This site asks an antibody to solve two chemical problems at once: exposed aromatic rings need cover from water, while the charged and polar groups beside them need partners if they are buried. The target is a ubiquitin family protein from Parabasalia. Nothing here is measured; all structures and binding effects are model predictions.

Target sequence: MDNLDNQNTQVKEDGQEDGAGTINITITDPQGDEVLFKIKRTAKMRRLFSAYCKRMSVDPDSMRFFHQGERINDDDTPDSLVLKDGAKIDAFVRQVAGAF

Starting antibody Fv: VH: QVQLKQSDAELVKPGASVKISCKASGYTFTNNAIHWVKQKPEQGLDWIGYIRIANGSAKYNEKFKDKVTLTADKSSSTASMHLNSLTSEDSAVYFCKRWYNNPYYWGQGTTLTVSS VL: DILMTQSHKFMSTSVGDRVSITCKASQDVSNQLAWYQQKPGRSPKVLIYSATNRHTGVPDRFTGSGSGTDFTLTISNVQSEDLTDYFCQQSWGWPETFGVGTKLELK

Predicted complex (target, then binder):
């Protein structure tokens, strides 16, 4: 009998065992509003950013993400950034250059 | 104390290759990217790119993509920039820098002179 | 590439004065702007990061302001050691880009 106690929120369609390979990440906008995600340490950050932009109904091309002030590449992973559980990522948006 | 100690000045001939190194101390080397910057007198600064130490991935300024290769050696806490096919336009001071808690820490610079 | 323009290559001032050095980005860079001081033969020293945050150990007379495209470094009560080069850098876009610098000189 598979128990439902072994089902946790980090067991996704990625197929990896949870607990050892996932972390919690908070994305914070400039107003201080936070959204919590759980992600595998090997997952591309573009997946996280795509989920955030869809949830917030924002244009992904206008949004950029930073950890401790350094811009995150879409191909980065929590492992490549050496993120710890509970890491905070800052989300910023810009206006299109040249607009009036 | 976070320190980035760069290799000594280099005098090389056109067509050669060179490696400029940046040895880190005072922090866990794998935690942060190392960025590289070129400074020519009177022409300002150019960002070359970065390397993520944890997995060796790099991002390059397109301007330098065919000139530069960035590497890192975790066992010696050293990031390196390899420049190929040197010309006089490569003569500059090269800096490594790292980002941690929002300020950049810079190495002391390495002067490269390409002279025939 | 995002062009960073410092409109004055040279600025003259006197010890004790207040001076403002400007930097304009060709695109909105949010708050992802730093100010550096560089003395001849030395590596750059960060003064301000994230447009307005003073780096540890930087004297209170250095103040950063602005966001988006227009940024200012203000030096109040200029000291003789402040008479050197200053430049801005944006880290919003790749490649990161720098202003060409402003040299602060004694009048």
């Amino acid at each position: 009998m598979d128990n439902l106690d072994n089902q946790n929120t980090q067991v996704k369609e990625d197929g990896q065992e949870d607990g050892a390979g996932t972390i919690n990440i908070t994305i914070t906008d400039p107003q201080g509003d936070e959204v919590l995600f759980k992600i595998k340490r090997t997952a591309k950050m573009r997946r996280l950013f795509s989920a955030y932009c869809k949830r917030m109904s924002v244009d992904p091309d206008s949004m950029r993400f930073f950890h401790q002030g350094e811009r995150i590449n879409d191909d980065d992973t929590p492992d490549s950034l050496v993120l710890k559980d509970g890491a905070k990522i800052d989300a910023f948006v810009r206006q299109v250059a040249g607009a009036f | 104390q976070v320190q980035l100690k760069q290799s000594d000045a280099e005098l090389v001939k056109p067509g050669a290759s060179v490696k400029i190194s940046c040895k880190a101390s005072g922090y866990t080397f794998t935690n942060n990217a190392i960025h590289w910057v070129k400074q020519k007198p009177e022409q300002g600064l150019d960002w070359i790119g970065y390397i993520r130490i944890a997995n060796g991935s790099a991002k390059y300024n397109e301007k330098f993509k065919d000139k530069v290769t960035l590497t890192a050696d975790k066992s010696s806490s050293t990031a390196s920039m390899h420049l190929n096919s040197l010309t006089s336009e490569d003569s500059a001071v090269y800096f490594c820098k790292r980002w941690y808690n929002n300020p950049y820490y810079w190495g002391q610079g390495t002067t490269l002179t390409v002279s025939s | 590439d995002i062009l960073m323009t410092q409109s004055h290559k040279f600025m003259s001032t006197s010890v004790g004065d207040r001076v403002s050095i400007t930097c304009k980005a060709s695109q909105d860079v949010s708050n992802q702007l730093a100010w550096y001081q560089q003395k001849p033969g030395r590596s750059p020293k960060v003064l301000i990061y994230s447009a307005t945050n003073r780096h540890t150990g930087v004297p209170d007379r250095f103040t950063g302001s602005g966001s988006g495209t227009d940024f200012t470094l203000t030096i109040s009560n200029v000291q003789s050691e402040d008479l050197t080069d200053y430049f801005c850098q944006q880290s919003w876009g790749w490649p990161e880009t720098f202003g060409v610098g402003t040299k602060l000189e004694l009048k």

Numbering is sequential along each chain. Antibody residues are marked HC (heavy chain) or LC (light chain); unmarked residues are the target's. The parent is the best design so far.

## Trial 1

HC Asn31 grazes Leu81 and Val82, HC Trp99 covers the Gln68–Glu70 loop, and HC Asn102 shares a backbone hydrogen bond with Gln68. Is HC N31D/W99L/N102Y a gain, a loss or a wash?

A predicted gain, and the new parent. HC Asp31 stays peripheral, HC Leu99 covers Gly69 and Glu70, and HC Tyr102 lies against Gln68 and Gly69 while hydrogen-bonding to Asp90. Tyrosine's reach may help, though no replacement is isolated.

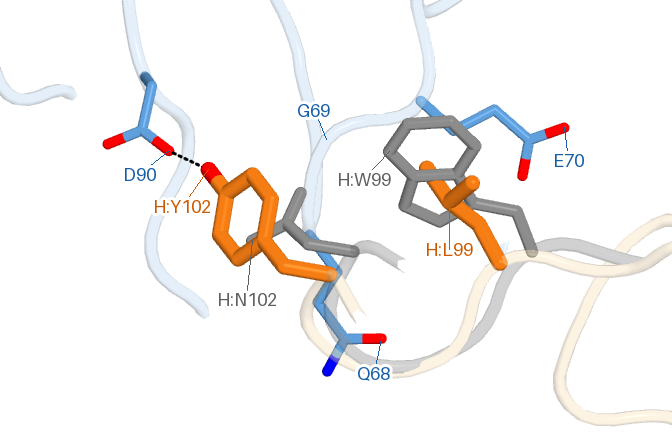
HC W99L/N102Y beside Gln68, Gly69, Glu70 and Asp90, with old side chains gray, new ones orange and target residues blue. Each close-up shows one of several predicted models, with close polar atoms joined by dashes; the text follows the consensus of the predictions, so the two can differ.

## Trial 2

HC Lys59 skims Asn73, and LC Asn31 rests on Phe92. What does HC K59Y with LC N31M do to affinity?

Nothing discernible is predicted, so the parent stays. HC Tyr59 remains marginal and LC Met31 makes no lasting contact. New hydrogen bonds elsewhere, to Asn73 and Arg94, may compensate.

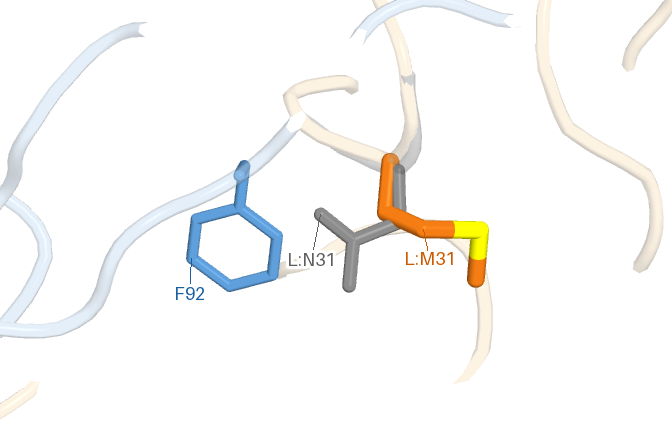
LC N31M near Phe92.

## Trial 3

HC Ala33 grazes Glu70, HC Leu99 covers Gly69 and Glu70, and LC Asn31 meets Phe92. How would HC A33Y/L99F with LC N31H change the interaction?

It would greatly weaken it, the model predicts. HC Tyr33 and HC Phe99 both press on Glu70, while LC His31 retains Phe92. Glu70 loses its salt bridge to HC Arg52 and sits near the like-charged LC Glu96, suggesting that the rings crowd it out of a favorable arrangement.

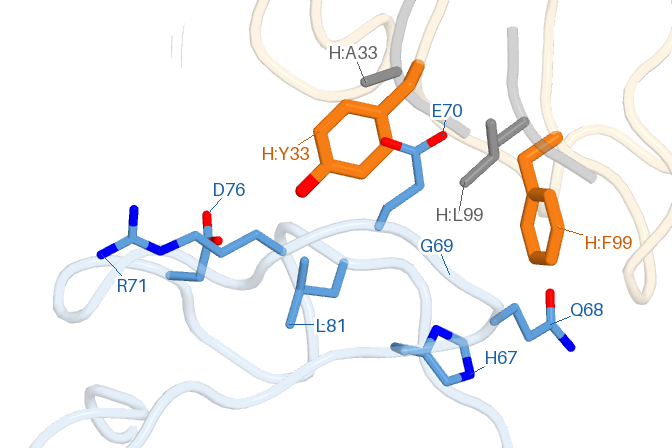
HC A33Y/L99F around Gln68, Glu70 and Leu81.

## Trial 4

LC Gln32 touches Phe66 and Phe92. LC Trp92 spans both rings plus Arg64, Val93 and Arg94. Does LC Q32M/W92D weaken or strengthen the grip?

It sharply weakens the predicted grip, leaving no reliable binding pose. A small, charged aspartate probably cannot replace tryptophan's broad cover of the aromatic patch, though methionine may contribute.

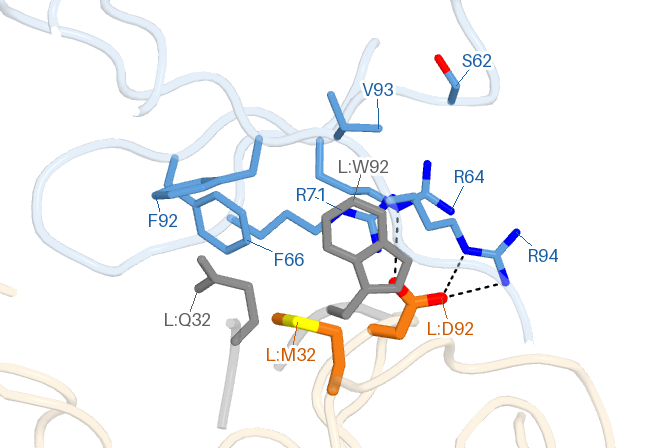
LC Q32M/W92D by Arg64, Phe66, Phe92 and Arg94.

## Trial 5

HC Arg52 forms salt bridges with Glu70 and Asp76 and hydrogen-bonds to the Arg71 backbone; HC Lys59 skims Asn73. Gain, loss or wash for HC R52N/K59R?

A large predicted loss, with placement uncertain. Asparagine is short and neutral, so it likely leaves both acids without their positive partner.

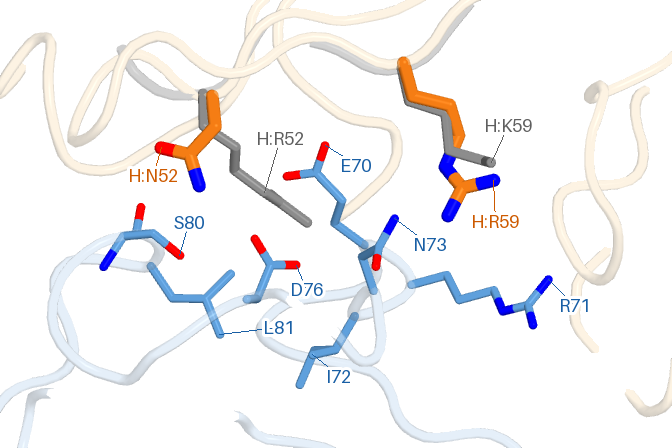
HC R52N/K59R, overlaid on the parent's pose, near Glu70, Asn73 and Asp76.

## Trial 6

HC Tyr102 contacts Gln68, Gly69 and Asp90. LC Asp28 lies along Arg94 and hydrogen-bonds to the Gln95 backbone. How does affinity respond to HC Y102V with LC D28Q?

Predicted affinity decreases. HC Val102 loses steady contact, LC Gln28 only brushes Arg94, and neighboring contacts with Gly69, Phe92 and Val93 disappear. Loosening two loops together may explain the decline.

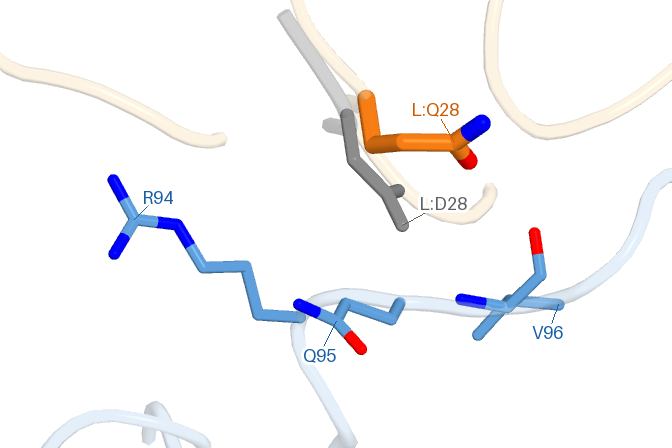
LC D28Q beside Arg94, Gln95 and Val96.

## Trial 7

LC Asp28 engages Arg94 and Gln95, and LC Gln32 meets Phe66 and Phe92. How would LC D28E/Q32I alter the interaction?

Probably not at all, by prediction, and the parent stays. LC Glu28 touches Gln95 without the hydrogen bond, while LC Ile32 keeps both rings. Greasier packing might offset lost polar contacts.

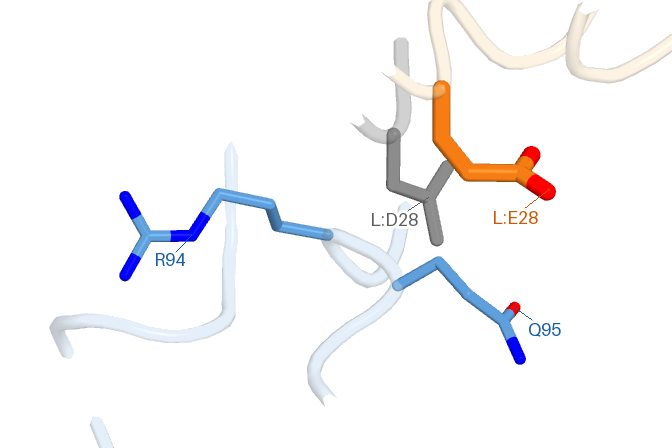
LC D28E beside Arg94 and Gln95.

## Trial 8

LC Trp92 covers the aromatic patch, and LC Gly93 grazes Arg64 and Arg71. Is the grip stronger or weaker with LC W92D/G93K?

Far weaker in the model, which finds no convincing pose. The indole ring is gone again, and lysine may add repulsion from the target's arginines.

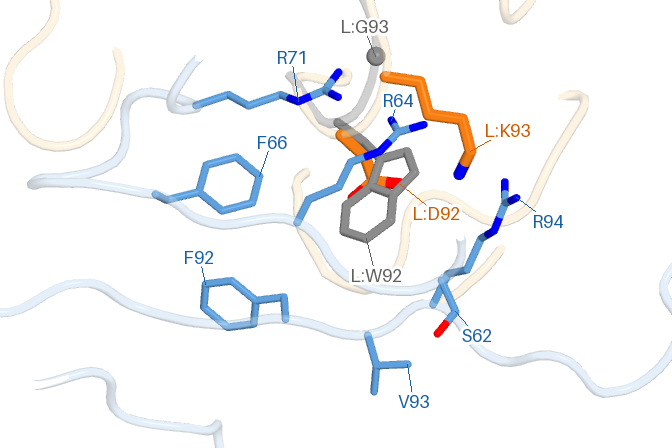
LC W92D/G93K, overlaid on the parent's pose, near Arg64, Phe66, Arg71 and Phe92.

## Trial 9

HC Leu99 and HC Tyr102 cover the Gln68–Glu70 loop; LC Ser91 skims Phe66 and Arg71. Is HC L99H/Y102T with LC S91K a gain, loss or wash?

A predicted wash, so the parent stays. HC Thr102 disengages and LC Lys91 is marginal, but HC His99 hydrogen-bonds to the Gly69 backbone and HC Asn101 settles against Gln68. These contacts may make up for the tyrosine.

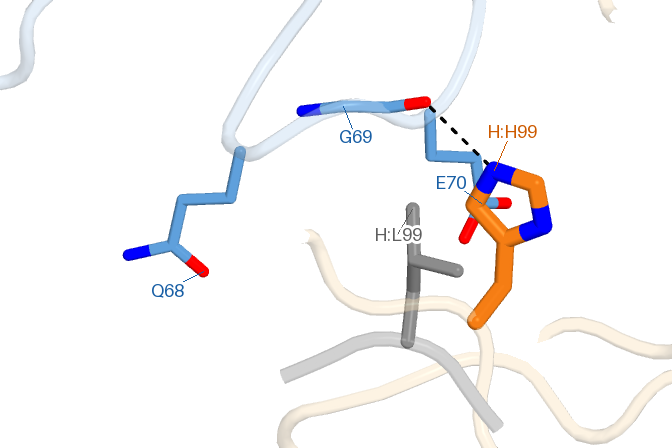
HC L99H at Gln68, Gly69 and Glu70.

## Trial 10

HC Arg52 bridges Glu70 and Asp76, while LC Gly93 sits near Arg64 and Arg71. What is the effect of HC R52K with LC G93Y on affinity?

Predicted affinity falls steeply, and no dependable pose emerges. Lysine keeps the charge but lacks arginine's forked hydrogen-bonding group. Alternatively, tyrosine may not fit where glycine does.

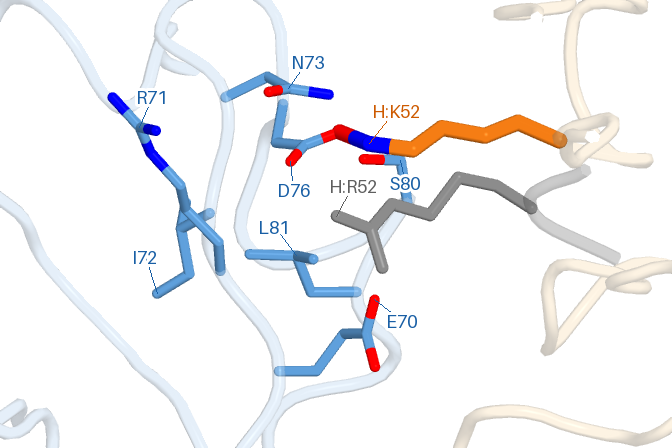
HC R52K near Glu70, Arg71 and Asp76.

## Trial 11

HC Asp31 grazes Leu81 and Val82, HC Leu99 covers Gly69 and Glu70, and LC Trp92 spans Phe66 and Phe92. How would HC D31S/L99G with LC W92N affect the interaction?

It is expected to weaken greatly, with no trustworthy pose. Both chains give up hydrophobic surface, and neutral asparagine seems no remedy for losing tryptophan.

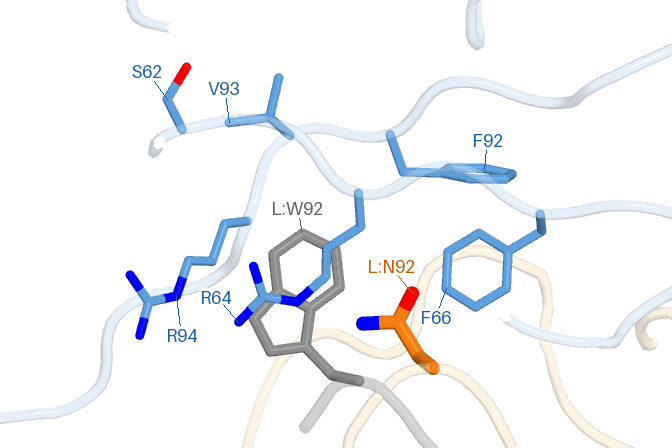
LC W92N by Arg64, Phe66, Phe92 and Arg94.

## Trial 12

HC Thr30 brushes Val82, and HC Arg52 pairs with Glu70 and Asp76. Does HC T30S/R52N tighten or loosen the grip?

It loosens the computed grip drastically, leaving the pose unresolved. Trimming a peripheral threonine is a mild change, so the missing arginine is the likelier cause.

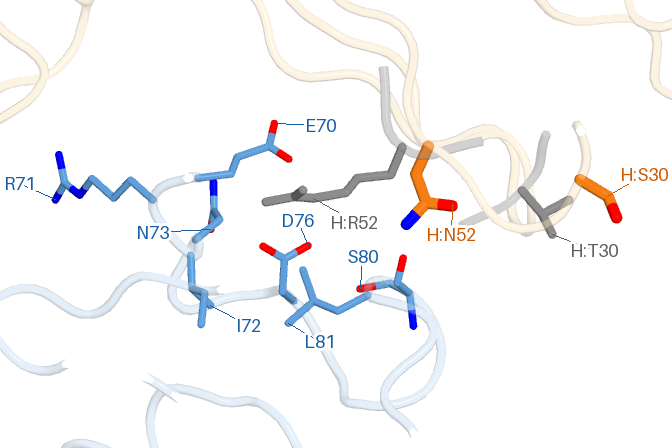
HC T30S/R52N, overlaid on the parent's pose, near Glu70, Asp76 and Leu81.

## Trial 13

HC Asn101 has slight contact with Gln68, as does LC Ser91 with Phe66 and Arg71. Gain, loss or wash for HC N101L with LC S91K?

A wash in the model; the parent stays. HC Leu101 leans on Gln68 and LC Lys91 hydrogen-bonds to the Gly69 backbone, but LC Gln32 loses Phe92. The changes may cancel.

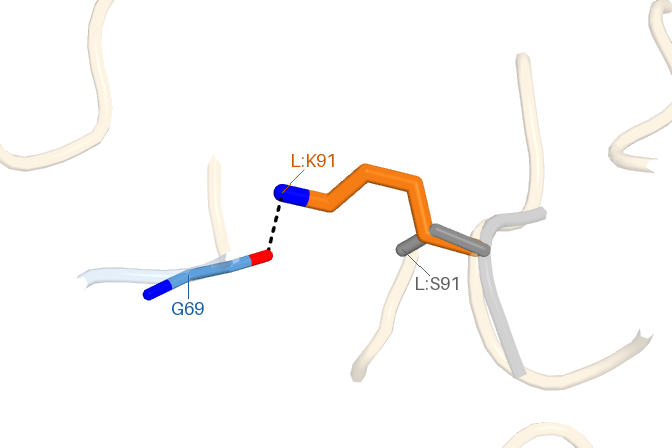
LC S91K beside Gly69.

## Trial 14

HC Thr30 lies at the rim by Val82, and HC Arg52 reaches both Glu70 and Asp76. What happens to affinity with HC T30L/R52N?

Predicted affinity drops heavily, again without a credible pose. HC R52N now fares badly with three different companions, which points strongly to the lost salt bridges.

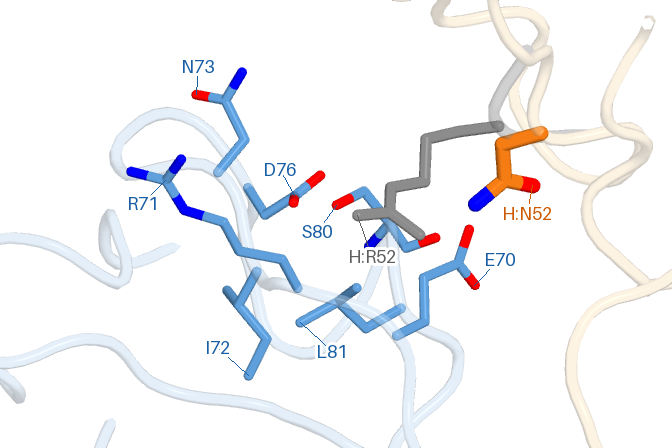
HC R52N, overlaid on the parent's pose, near Glu70, Arg71 and Asp76.

## Trial 15

HC Ala54 touches Ser80, and LC Ser30 hydrogen-bonds to the Val93 backbone. How would HC A54V with LC S30V change the interaction?

It would strengthen it, the model predicts, and this becomes the parent. HC Val54 reaches Val82 as well as Ser80, and LC Val30 rests against Arg94. HC Arg52 loses its bond to the Arg71 backbone but keeps its salt bridges. Added nonpolar contact plausibly outweighs the lost hydrogen bonds.

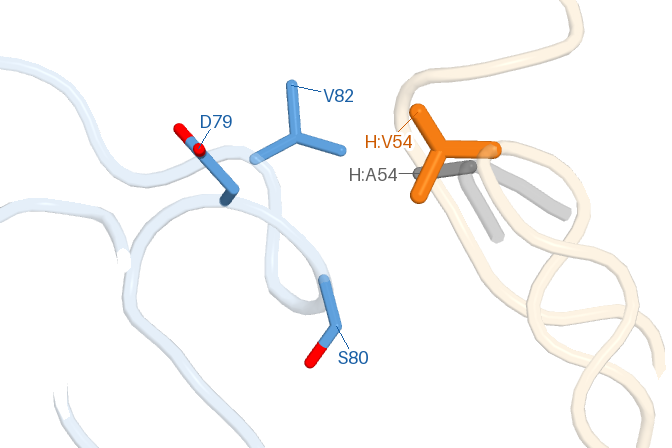
HC A54V beside Asp79, Ser80 and Val82.

## Trial 16

HC Pro103 makes no lasting target contact, and LC Asn31 meets Phe92. Does HC P103V with LC N31I weaken or strengthen the grip?

It strengthens the predicted grip and is carried forward. LC Ile31 offers Phe92 a hydrophobic partner, perhaps better seated than the flexible methionine tried earlier. HC Val103 stays off the target, so contacts cannot explain any share it has.

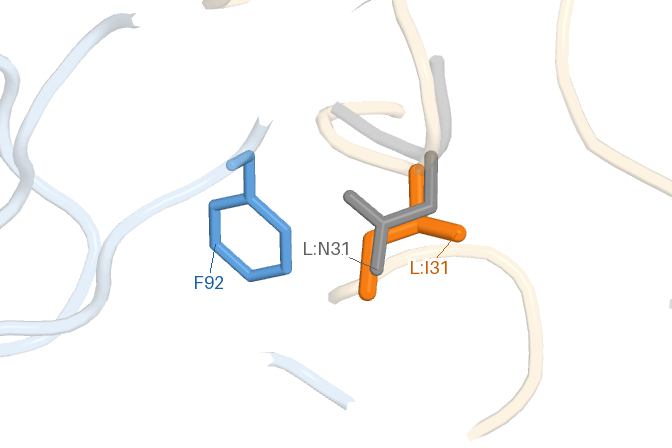
LC N31I against Phe92.

## Trial 17

HC Ala58 lies off the interface, while HC Leu99 covers Gly69 and Glu70. Is HC A58T/L99V a gain, a loss or a wash?

A predicted wash, and the parent stays. HC Thr58 makes no steady contact, and HC Val99 keeps only Glu70, which appears sufficient.

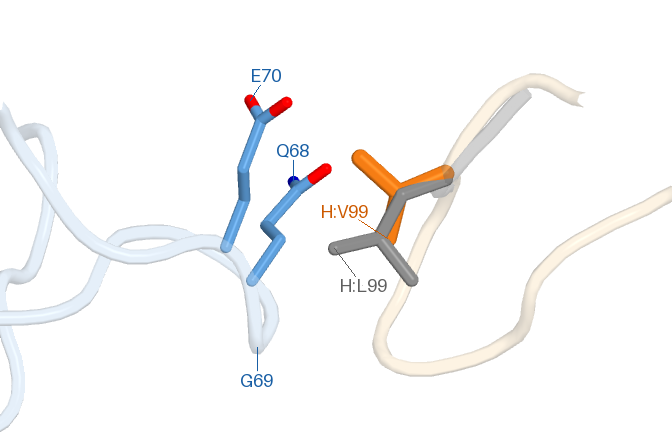
HC L99V near Gln68, Gly69 and Glu70.

## What the target wants

The best design comes from trial 16 and carries HC N31D/A54V/W99L/N102Y/P103V with LC S30V/N31I. Its predicted binding is far better than the start's, with a confidently modelled interface.

Final sequence: VH: QVQLKQSDAELVKPGASVKISCKASGYTFTDNAIHWVKQKPEQGLDWIGYIRIVNGSAKYNEKFKDKVTLTADKSSSTASMHLNSLTSEDSAVYFCKRLYNYVYYWGQGTTLTVSS VL: DILMTQSHKFMSTSVGDRVSITCKASQDVVIQLAWYQQKPGRSPKVLIYSATNRHTGVPDRFTGSGSGTDFTLTISNVQSEDLTDYFCQQSWGWPETFGVGTKLELK

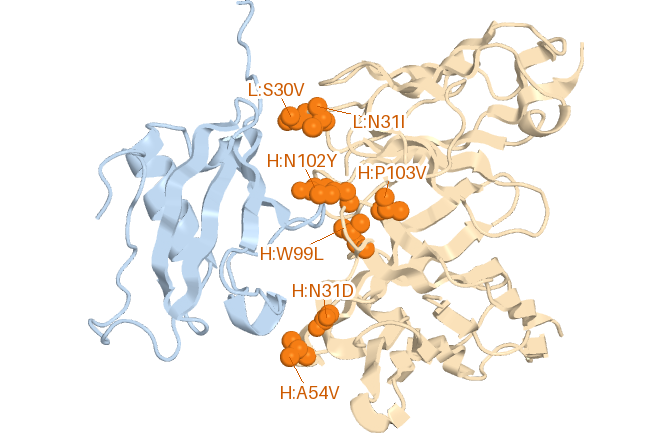
The final complex, with the target pale blue, the binder pale orange and side chains that differ from the start as orange spheres.

The predictions favor two anchors: HC Arg52 pairing with Glu70 and Asp76, and LC Trp92 covering Phe66 and Phe92 between Arg64 and Arg94. Neither is replaced alone, but every variant lacking either fares far worse. HC His35, bonding to Glu70, and LC Trp94, against Arg71–Asn73, persist untested.

Around these anchors, the model prefers branched hydrophobic side chains: HC Val54 by Val82, and LC Val30 and LC Ile31 by Phe92. HC 99 accepts leucine, valine or histidine. HC Tyr102 usefully reaches Asp90, though other loop contacts can apparently substitute.

The predictions argue against crowding Glu70 with added large rings, shortening HC Arg52, or putting a small polar residue in place of LC Trp92.